Researcher: How can a small helical binder grip a site made mostly of loops, where greasy side chains sit beside charged ones? The target is a lipid/polyisoprenoid-binding YceI-like domain-containing protein from Actinophytocola.

Target sequence: MHTTPAIQTPVAGAYRVDTSASTISFATRHVFGLGTVRGTFALRDGQVDVGEPVTSSFARATVSAASVDTGVAARDHAVRSATYLGAEYHPFIDFASTNLERDGERWVLHGGLTVRGVTRPVALELAEVRVAGPRLRVIATTVVDRYEFGVTAMRGMAGRRLRMRIEITATR

Starting binder, 77 residues: NKEELRKLLKKLEKALKSMEDFMEDLEEQAKEVAENGHSPSPNNFTAKERIALMMFVQKLKNKVKKLIKIVKKLIAQ

In silico complex, binder last:
Amino acid sequence: MHTTPAIQTPVAGAYRVDTSASTISFATRHVFGLGTVRGTFALRDGQVDVGEPVTSSFARATVSAASVDTGVAARDHAVRSATYLGAEYHPFIDFASTNLERDGERWVLHGGLTVRGVTRPVALELAEVRVAGPRLRVIATTVVDRYEFGVTAMRGMAGRRLRMRIEITATR
Amino acid sequence: NKEELRKLLKKLEKALKSMEDFMEDLEEQAKEVAENGHSPSPNNFTAKERIALMMFVQKLKNKVKKLIKIVKKLIAQ
Repeated sequence: MHTTPAIQTPVAGAYRVDTSASTISFATRHVFGLGTVRGTFALRDGQVDVGEPVTSSFARATVSAASVDTGVAARDHAVRSATYLGAEYHPFIDFASTNLERDGERWVLHGGLTVRGVTRPVALELAEVRVAGPRLRVIATTVVDRYEFGVTAMRGMAGRRLRMRIEITATR
Repeated sequence: NKEELRKLLKKLEKALKSMEDFMEDLEEQAKEVAENGHSPSPNNFTAKERIALMMFVQKLKNKVKKLIKIVKKLIAQ
């Protein structure tokens, strides 16, 4: 039985992210300890420059802070507010990679994440990298600790640590 | 079984306490802003935001209180 590897080395080149075919989702545990908060953000813009060697690759993304959707209007309004994300004055959540670490089957994309004007290091574990002609599909995961960005409101309504899943489609 | 029900009861009571603490923090912030013009609390929402959050949390509290009553009756059987 042959299986497709989870991570295929992509062809070097500049790839443009298709925001309509890409999703950013998160989960965190607590509605006061009684469940899971799930939500999404809209990706506004992104690019992937695949290098030779692949470890020289670069990726960046811009996310609309105001686009948060947890399915609860009161919560979403509070998350957009100055008390939380401050989307009026900090409309974008930004990622820019610094290096791609490759250890056999494990690829980790390191970079800086900027939330509410605060930049912190983040490590994206690449769960899938699939190639179909000029098309590149990447699934990445990470855990974001919102307190590192000074986003400390709504303890109980949303968990501190958000399990992120980033699914992008890009074309060169 | 009763051991699983007791675990659920503890979880529900802890959740209810957390909801009450959240509501109290929002109310205390409103008072601090009214008296001092600001609050150092991380939950210093505007009045509209605070009311919406409190209404949502109150609905959750009511549901949890009903569940606590049901679980207590089941344990007592």

Modeller: All structures and binding outcomes here are computed, with nothing measured. The binder's two helices gather around target F32 and L34, while its connecting loop meets target T83 and the stretch from T152 to M154. The best design so far is our parent sequence.

Researcher: How does F45L+L53Y+Q77A affect recognition of the target?

Modeller: Predicted recognition suffers badly. In the parent, loop residue F45 rests against target A78, T83, A153 and M154, L53 on the second helix meets target A74 and A78, and Q77 makes no lasting contact. The mutant has no reliable pose, so no single substitution can be blamed.

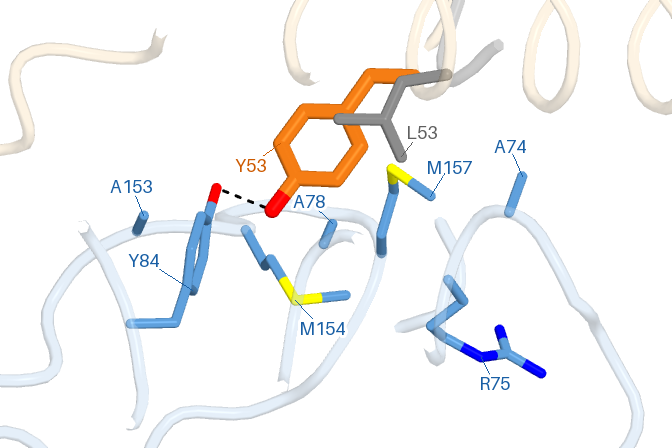
L53Y near target A74, A78 and M154, with the old side chain gray, the new one orange and target residues blue. Dashes in these pictures mark polar contacts in a single prediction; the text follows the consensus of the predictions, so the two can differ.

Researcher: Which way does S18D shift affinity?

Modeller: Neither way; predicted affinity is about unchanged. S18 on the first helix lies against target F32, whereas aspartate only grazes it, so that contact may contribute little. The parent keeps serine.

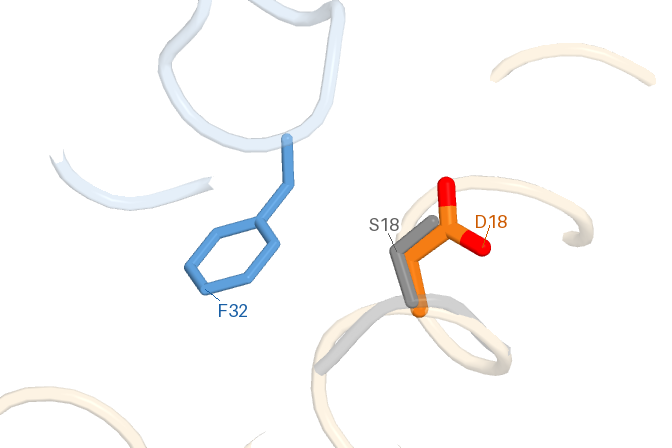
S18D beside target F32.

Researcher: Categorise K11R+K17P+V57T: affinity-enhancing, reducing or neutral?

Modeller: Enhancing, by prediction, and it becomes the parent. K11 leaned on target L34; arginine hydrogen-bonds to that residue's backbone, despite the like charge of target R29 nearby. T57 meets target F32 as valine did, and position 17 stays off the interface. The binder's loop lets go of target A78 and T83, but D21 and D25 now engage target R155. Proline might reshape the first helix, though the credit cannot be divided.

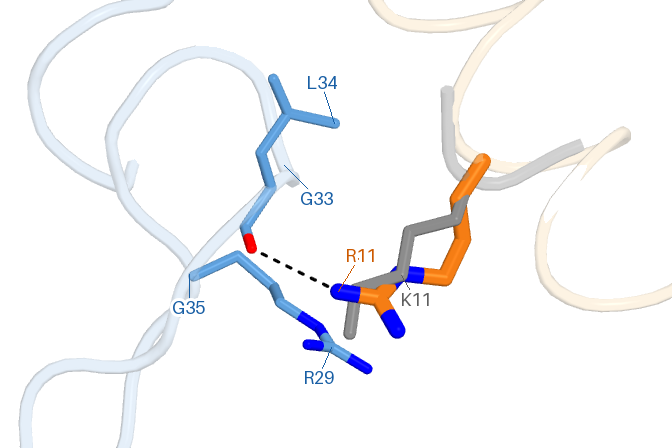
K11R near target R29 and L34.

Researcher: Would you expect D25E to help engagement?

Modeller: No, it should hinder it. Either acid forms a salt bridge with target R155, but with glutamate, binder D21 loses its packing and hydrogen bond to that arginine. The longer side chain may hold R155 in a less useful position.

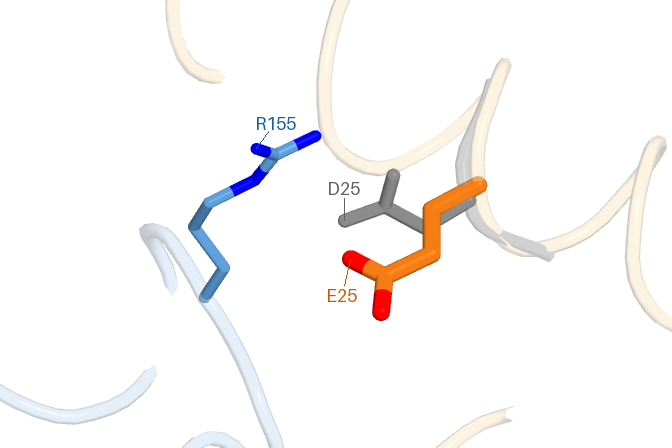
D25E with target R155.

Researcher: Would dropping L12H+D21E+N43V mean missing a better binder?

Modeller: No, predicted binding declines. H12 touches target L34 more than leucine did, and E21 trades a hydrogen bond to target R155 for a salt bridge. In the loop, V43 meets target T83 and A153 but cannot reproduce asparagine's hydrogen bond to the M154 backbone. The lost bonds may outweigh the gains.

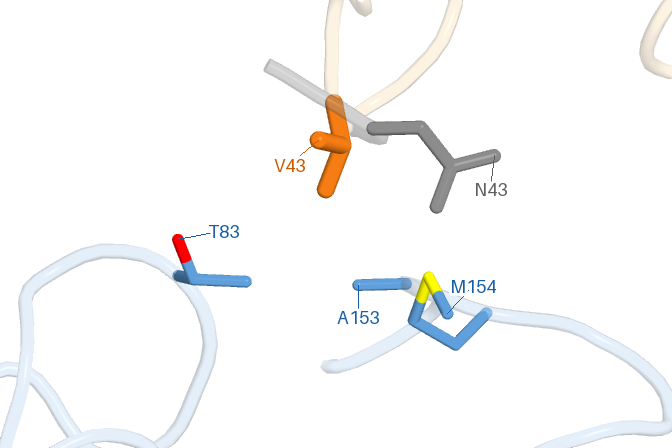
N43V among target T83, A153 and M154.

Researcher: Does S18I+D21S+F22M hold the target more tightly?

Modeller: Seemingly not; its predicted grip loosens sharply, with no dependable pose. In the parent, S18 meets target F32, D21 holds R155, and the F22 ring spans target F32, M154 and M157. Losing that ring is a plausible cause, but it is not isolated.

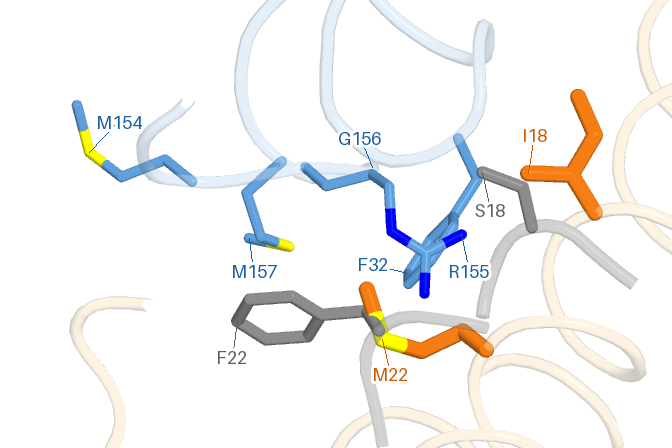
F22M and S18I near target F32, M154 and M157.

Researcher: What does L53Y alone do for recognition?

Modeller: Predicted recognition improves, and tyrosine is carried forward. In this parent L53 has no lasting contact, whereas tyrosine reaches target M154 and M157. Aromatic rings generally sit well against methionine. Its earlier poor showing came with other substitutions and a different parent.

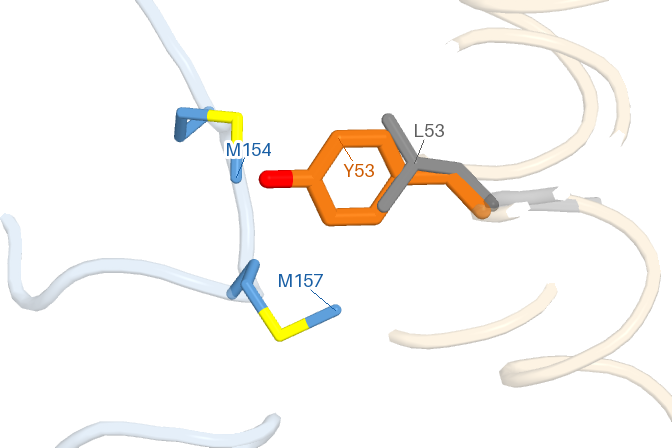
L53Y with target M154 and M157.

Researcher: Predict the direction of the affinity shift for S18T+L60H+V64A.

Modeller: Steeply downward, with no trustworthy pose predicted. S18 meets target F32, while on the second helix L60 covers target F32 and L34, and V64 brushes L34. A polar histidine and a smaller alanine probably suit this greasy patch poorly.

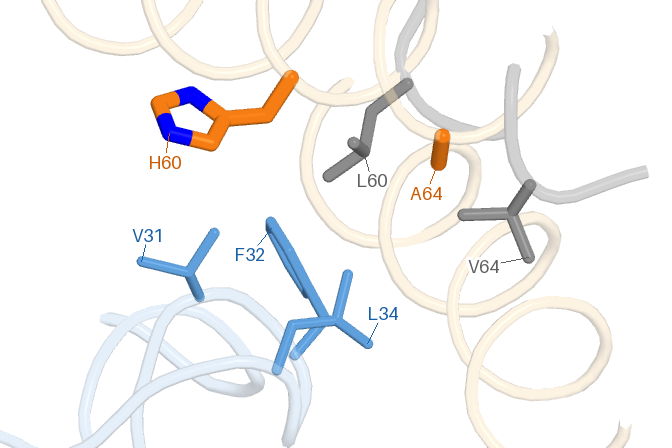
L60H and V64A near target V31, F32 and L34.

Researcher: Which category does A15R fall into?

Modeller: Strongly affinity-reducing in the prediction. A15 on the first helix nestles against target F32 and L34, and with arginine no convincing pose emerges. There seems to be no room for a long, charged side chain.

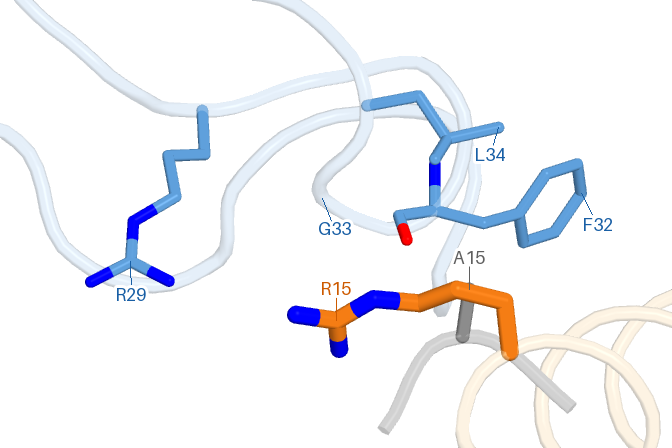
A15R near target F32 and L34.

Researcher: Should F45L alone help the binder engage?

Modeller: Yes, it should, and it joins the parent. Both side chains lie against target M154, but with leucine, binder N43 also packs there and N44 hydrogen-bonds to target T83. The smaller residue may let the loop settle closer.

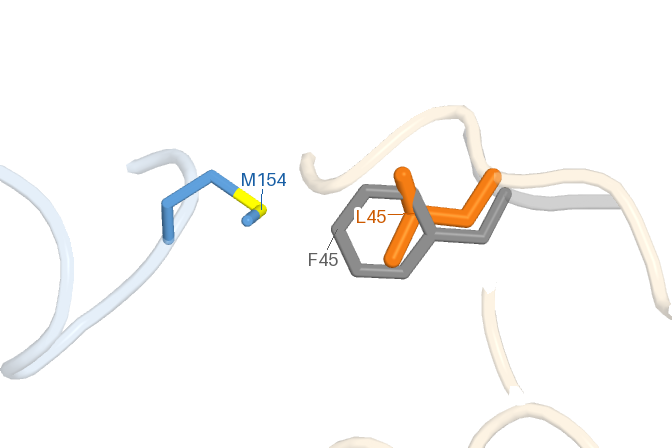
F45L beside target M154.

Researcher: I'm tempted to drop Y53M. Would I miss a better binder?

Modeller: No, binding is expected to decline. Methionine keeps target M157 but loses M154, and binder N44's bond to target T83 disappears. As with leucine here, it apparently cannot span both methionines as the ring does.

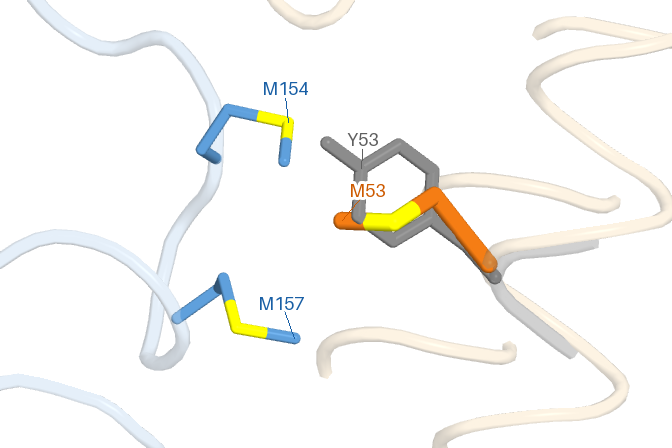
Y53M with target M154 and M157.

Researcher: Does L12E tighten the grip?

Modeller: Seemingly not; the modelled grip is far weaker, with no reliable pose. L12 only skims target L34, so lost contact hardly explains it. A charge here might disturb the greasy patch or the packing of the binder's own helices.

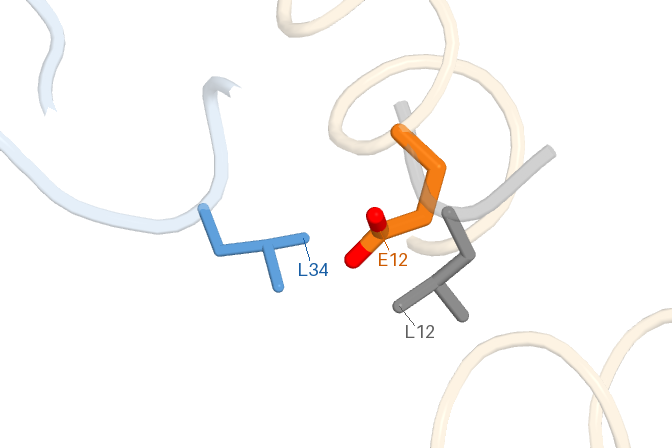
L12E near target L34.

Researcher: Help me understand how R11N+N43W+L60Y affects recognition.

Modeller: It suffers in the prediction. N11 removes the like charge beside target R29 but makes only glancing contact, and Y60 adds target V31 to leucine's contacts. W43 lies against target A153 and M154 and bonds to T83 through its backbone, but asparagine's bond to M154 is gone. Binder P42 also leaves target T152, and N44 leaves T83, so bulk may be displacing the loop.

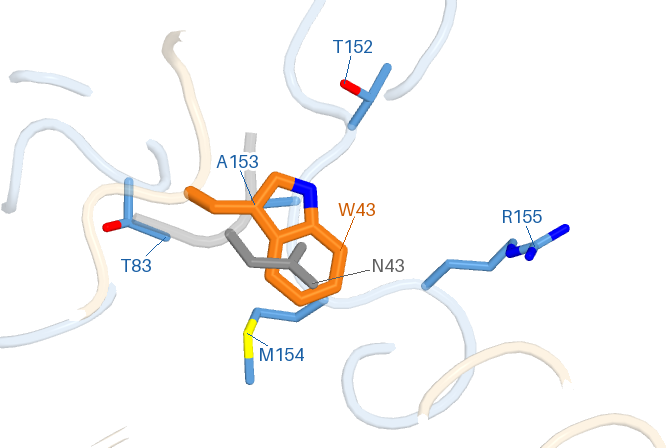
N43W near target T83, A153 and M154.

Researcher: Where does R11Q+D21V+L60M move affinity?

Modeller: Far downward, as computed. Q11, replacing arginine, only brushes the target. V21 meets target R155 and G156 but lacks aspartate's charge and loses the hydrogen bond. M60 grazes target F32 and L34 where leucine packed, and binder F56 loses target M157. Several weakened contacts may add up.

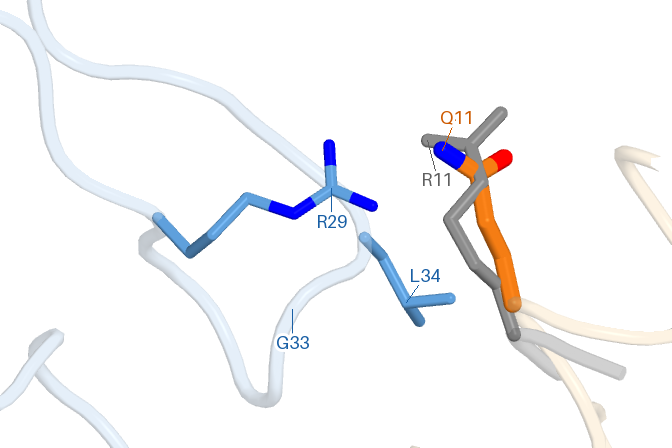
R11Q near target R29, G33 and L34.

Researcher: How would you categorise A15D+F56L+L60I?

Modeller: As strongly affinity-reducing, with no credible pose predicted. A15 and L60 flank target F32 and L34, and F56 on the second helix meets target V31 and M157. Aspartate would put a charge where arginine was also poorly tolerated, though the other substitutions may contribute.

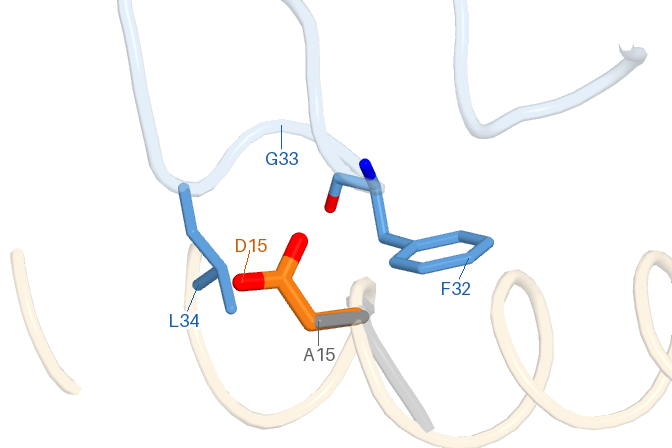
A15D near target F32 and L34.

Researcher: Would R11K+L45F+Y53L help engagement?

Modeller: No, it should hinder it greatly. K11 only skims target G33 and L34, and L53 loses target M154 and scarcely reaches M157. F45 still meets M154, but binder N43's packing there and N44's bond to target T83 vanish. This fits the earlier single substitutions at 45 and 53.

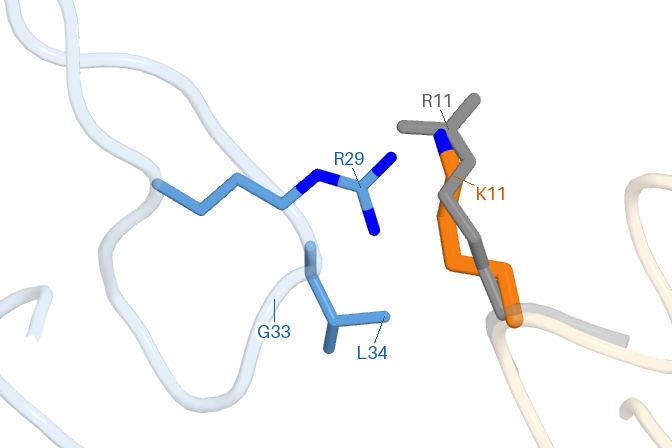
R11K near target R29, G33 and L34.

Researcher: Would I lose a better binder by dropping D21E+F22G+L60F?

Modeller: No, predicted binding falls sharply. E21 swaps its earlier contacts with target R155 for a salt bridge, and F60 adds target V31. But glycine gives up all of F22's packing on target F32, M154 and M157, and the binder's loop loses contacts with target T152 through M154. The missing ring is a likely, unproven cause.

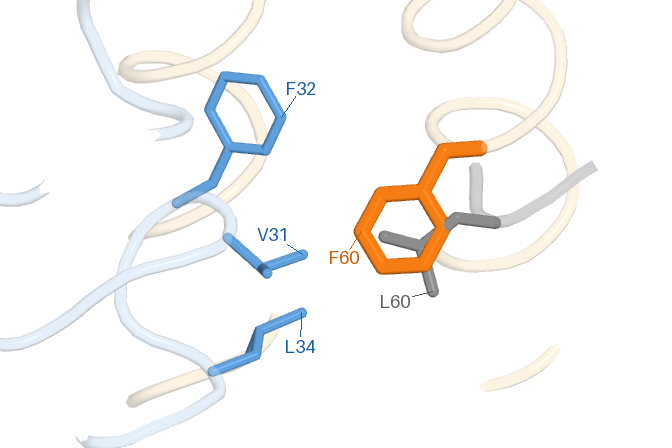
L60F near target V31, F32 and L34.

Researcher: Does Q29E+K31R+K73R hold on more tightly?

Modeller: Seemingly yes; the predicted grip tightens, making it the new parent. None of these helical binder positions has a lasting target contact before or after, so the contacts do not explain the gain.

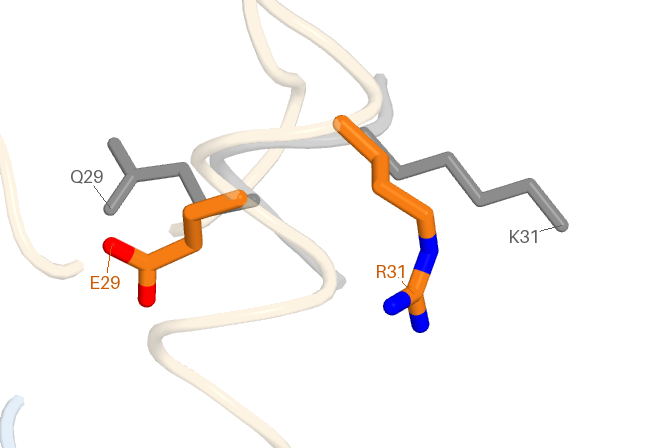
Q29E and K31R, with no target residue close enough to be drawn.

Researcher: Which design is best overall?

Modeller: That last mutant, which is predicted to bind far better than the start and has a confidently modelled interface. It carries K11R+K17P+Q29E+K31R+F45L+L53Y+V57T+K73R.

Final binder: NKEELRKLLKRLEKALPSMEDFMEDLEEEAREVAENGHSPSPNNLTAKERIAYMMFTQKLKNKVKKLIKIVKRLIAQ

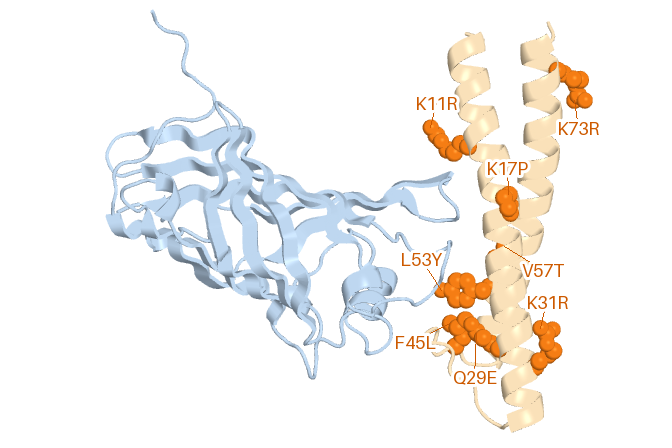
The final complex, with the target pale blue, the binder pale orange and side chains that differ from the start as orange spheres.

Researcher: What does this target want from a binder?

Modeller: The predictions favor a snug, largely nonpolar surface around target F32 and L34, with small A15 alongside binder M19, T57 and L60. They favor aromatic rings at binder positions 22, 53 and 56 against the target's methionines, M154 and M157. Around that core, D21 and D25 pair with target R155, while in the binder's loop P42 meets target T152 and A153, N43 bonds to the M154 backbone, and leucine at 45 appears to help N44 reach target T83.

The clearest things to avoid are arginine at 15, glutamate at 12 or 25, phenylalanine at 45, and leucine or methionine at 53. The predictions also lean toward keeping R11, D21, F22, N43, F56 and L60, although those positions change only in combinations, so their individual worth is less certain.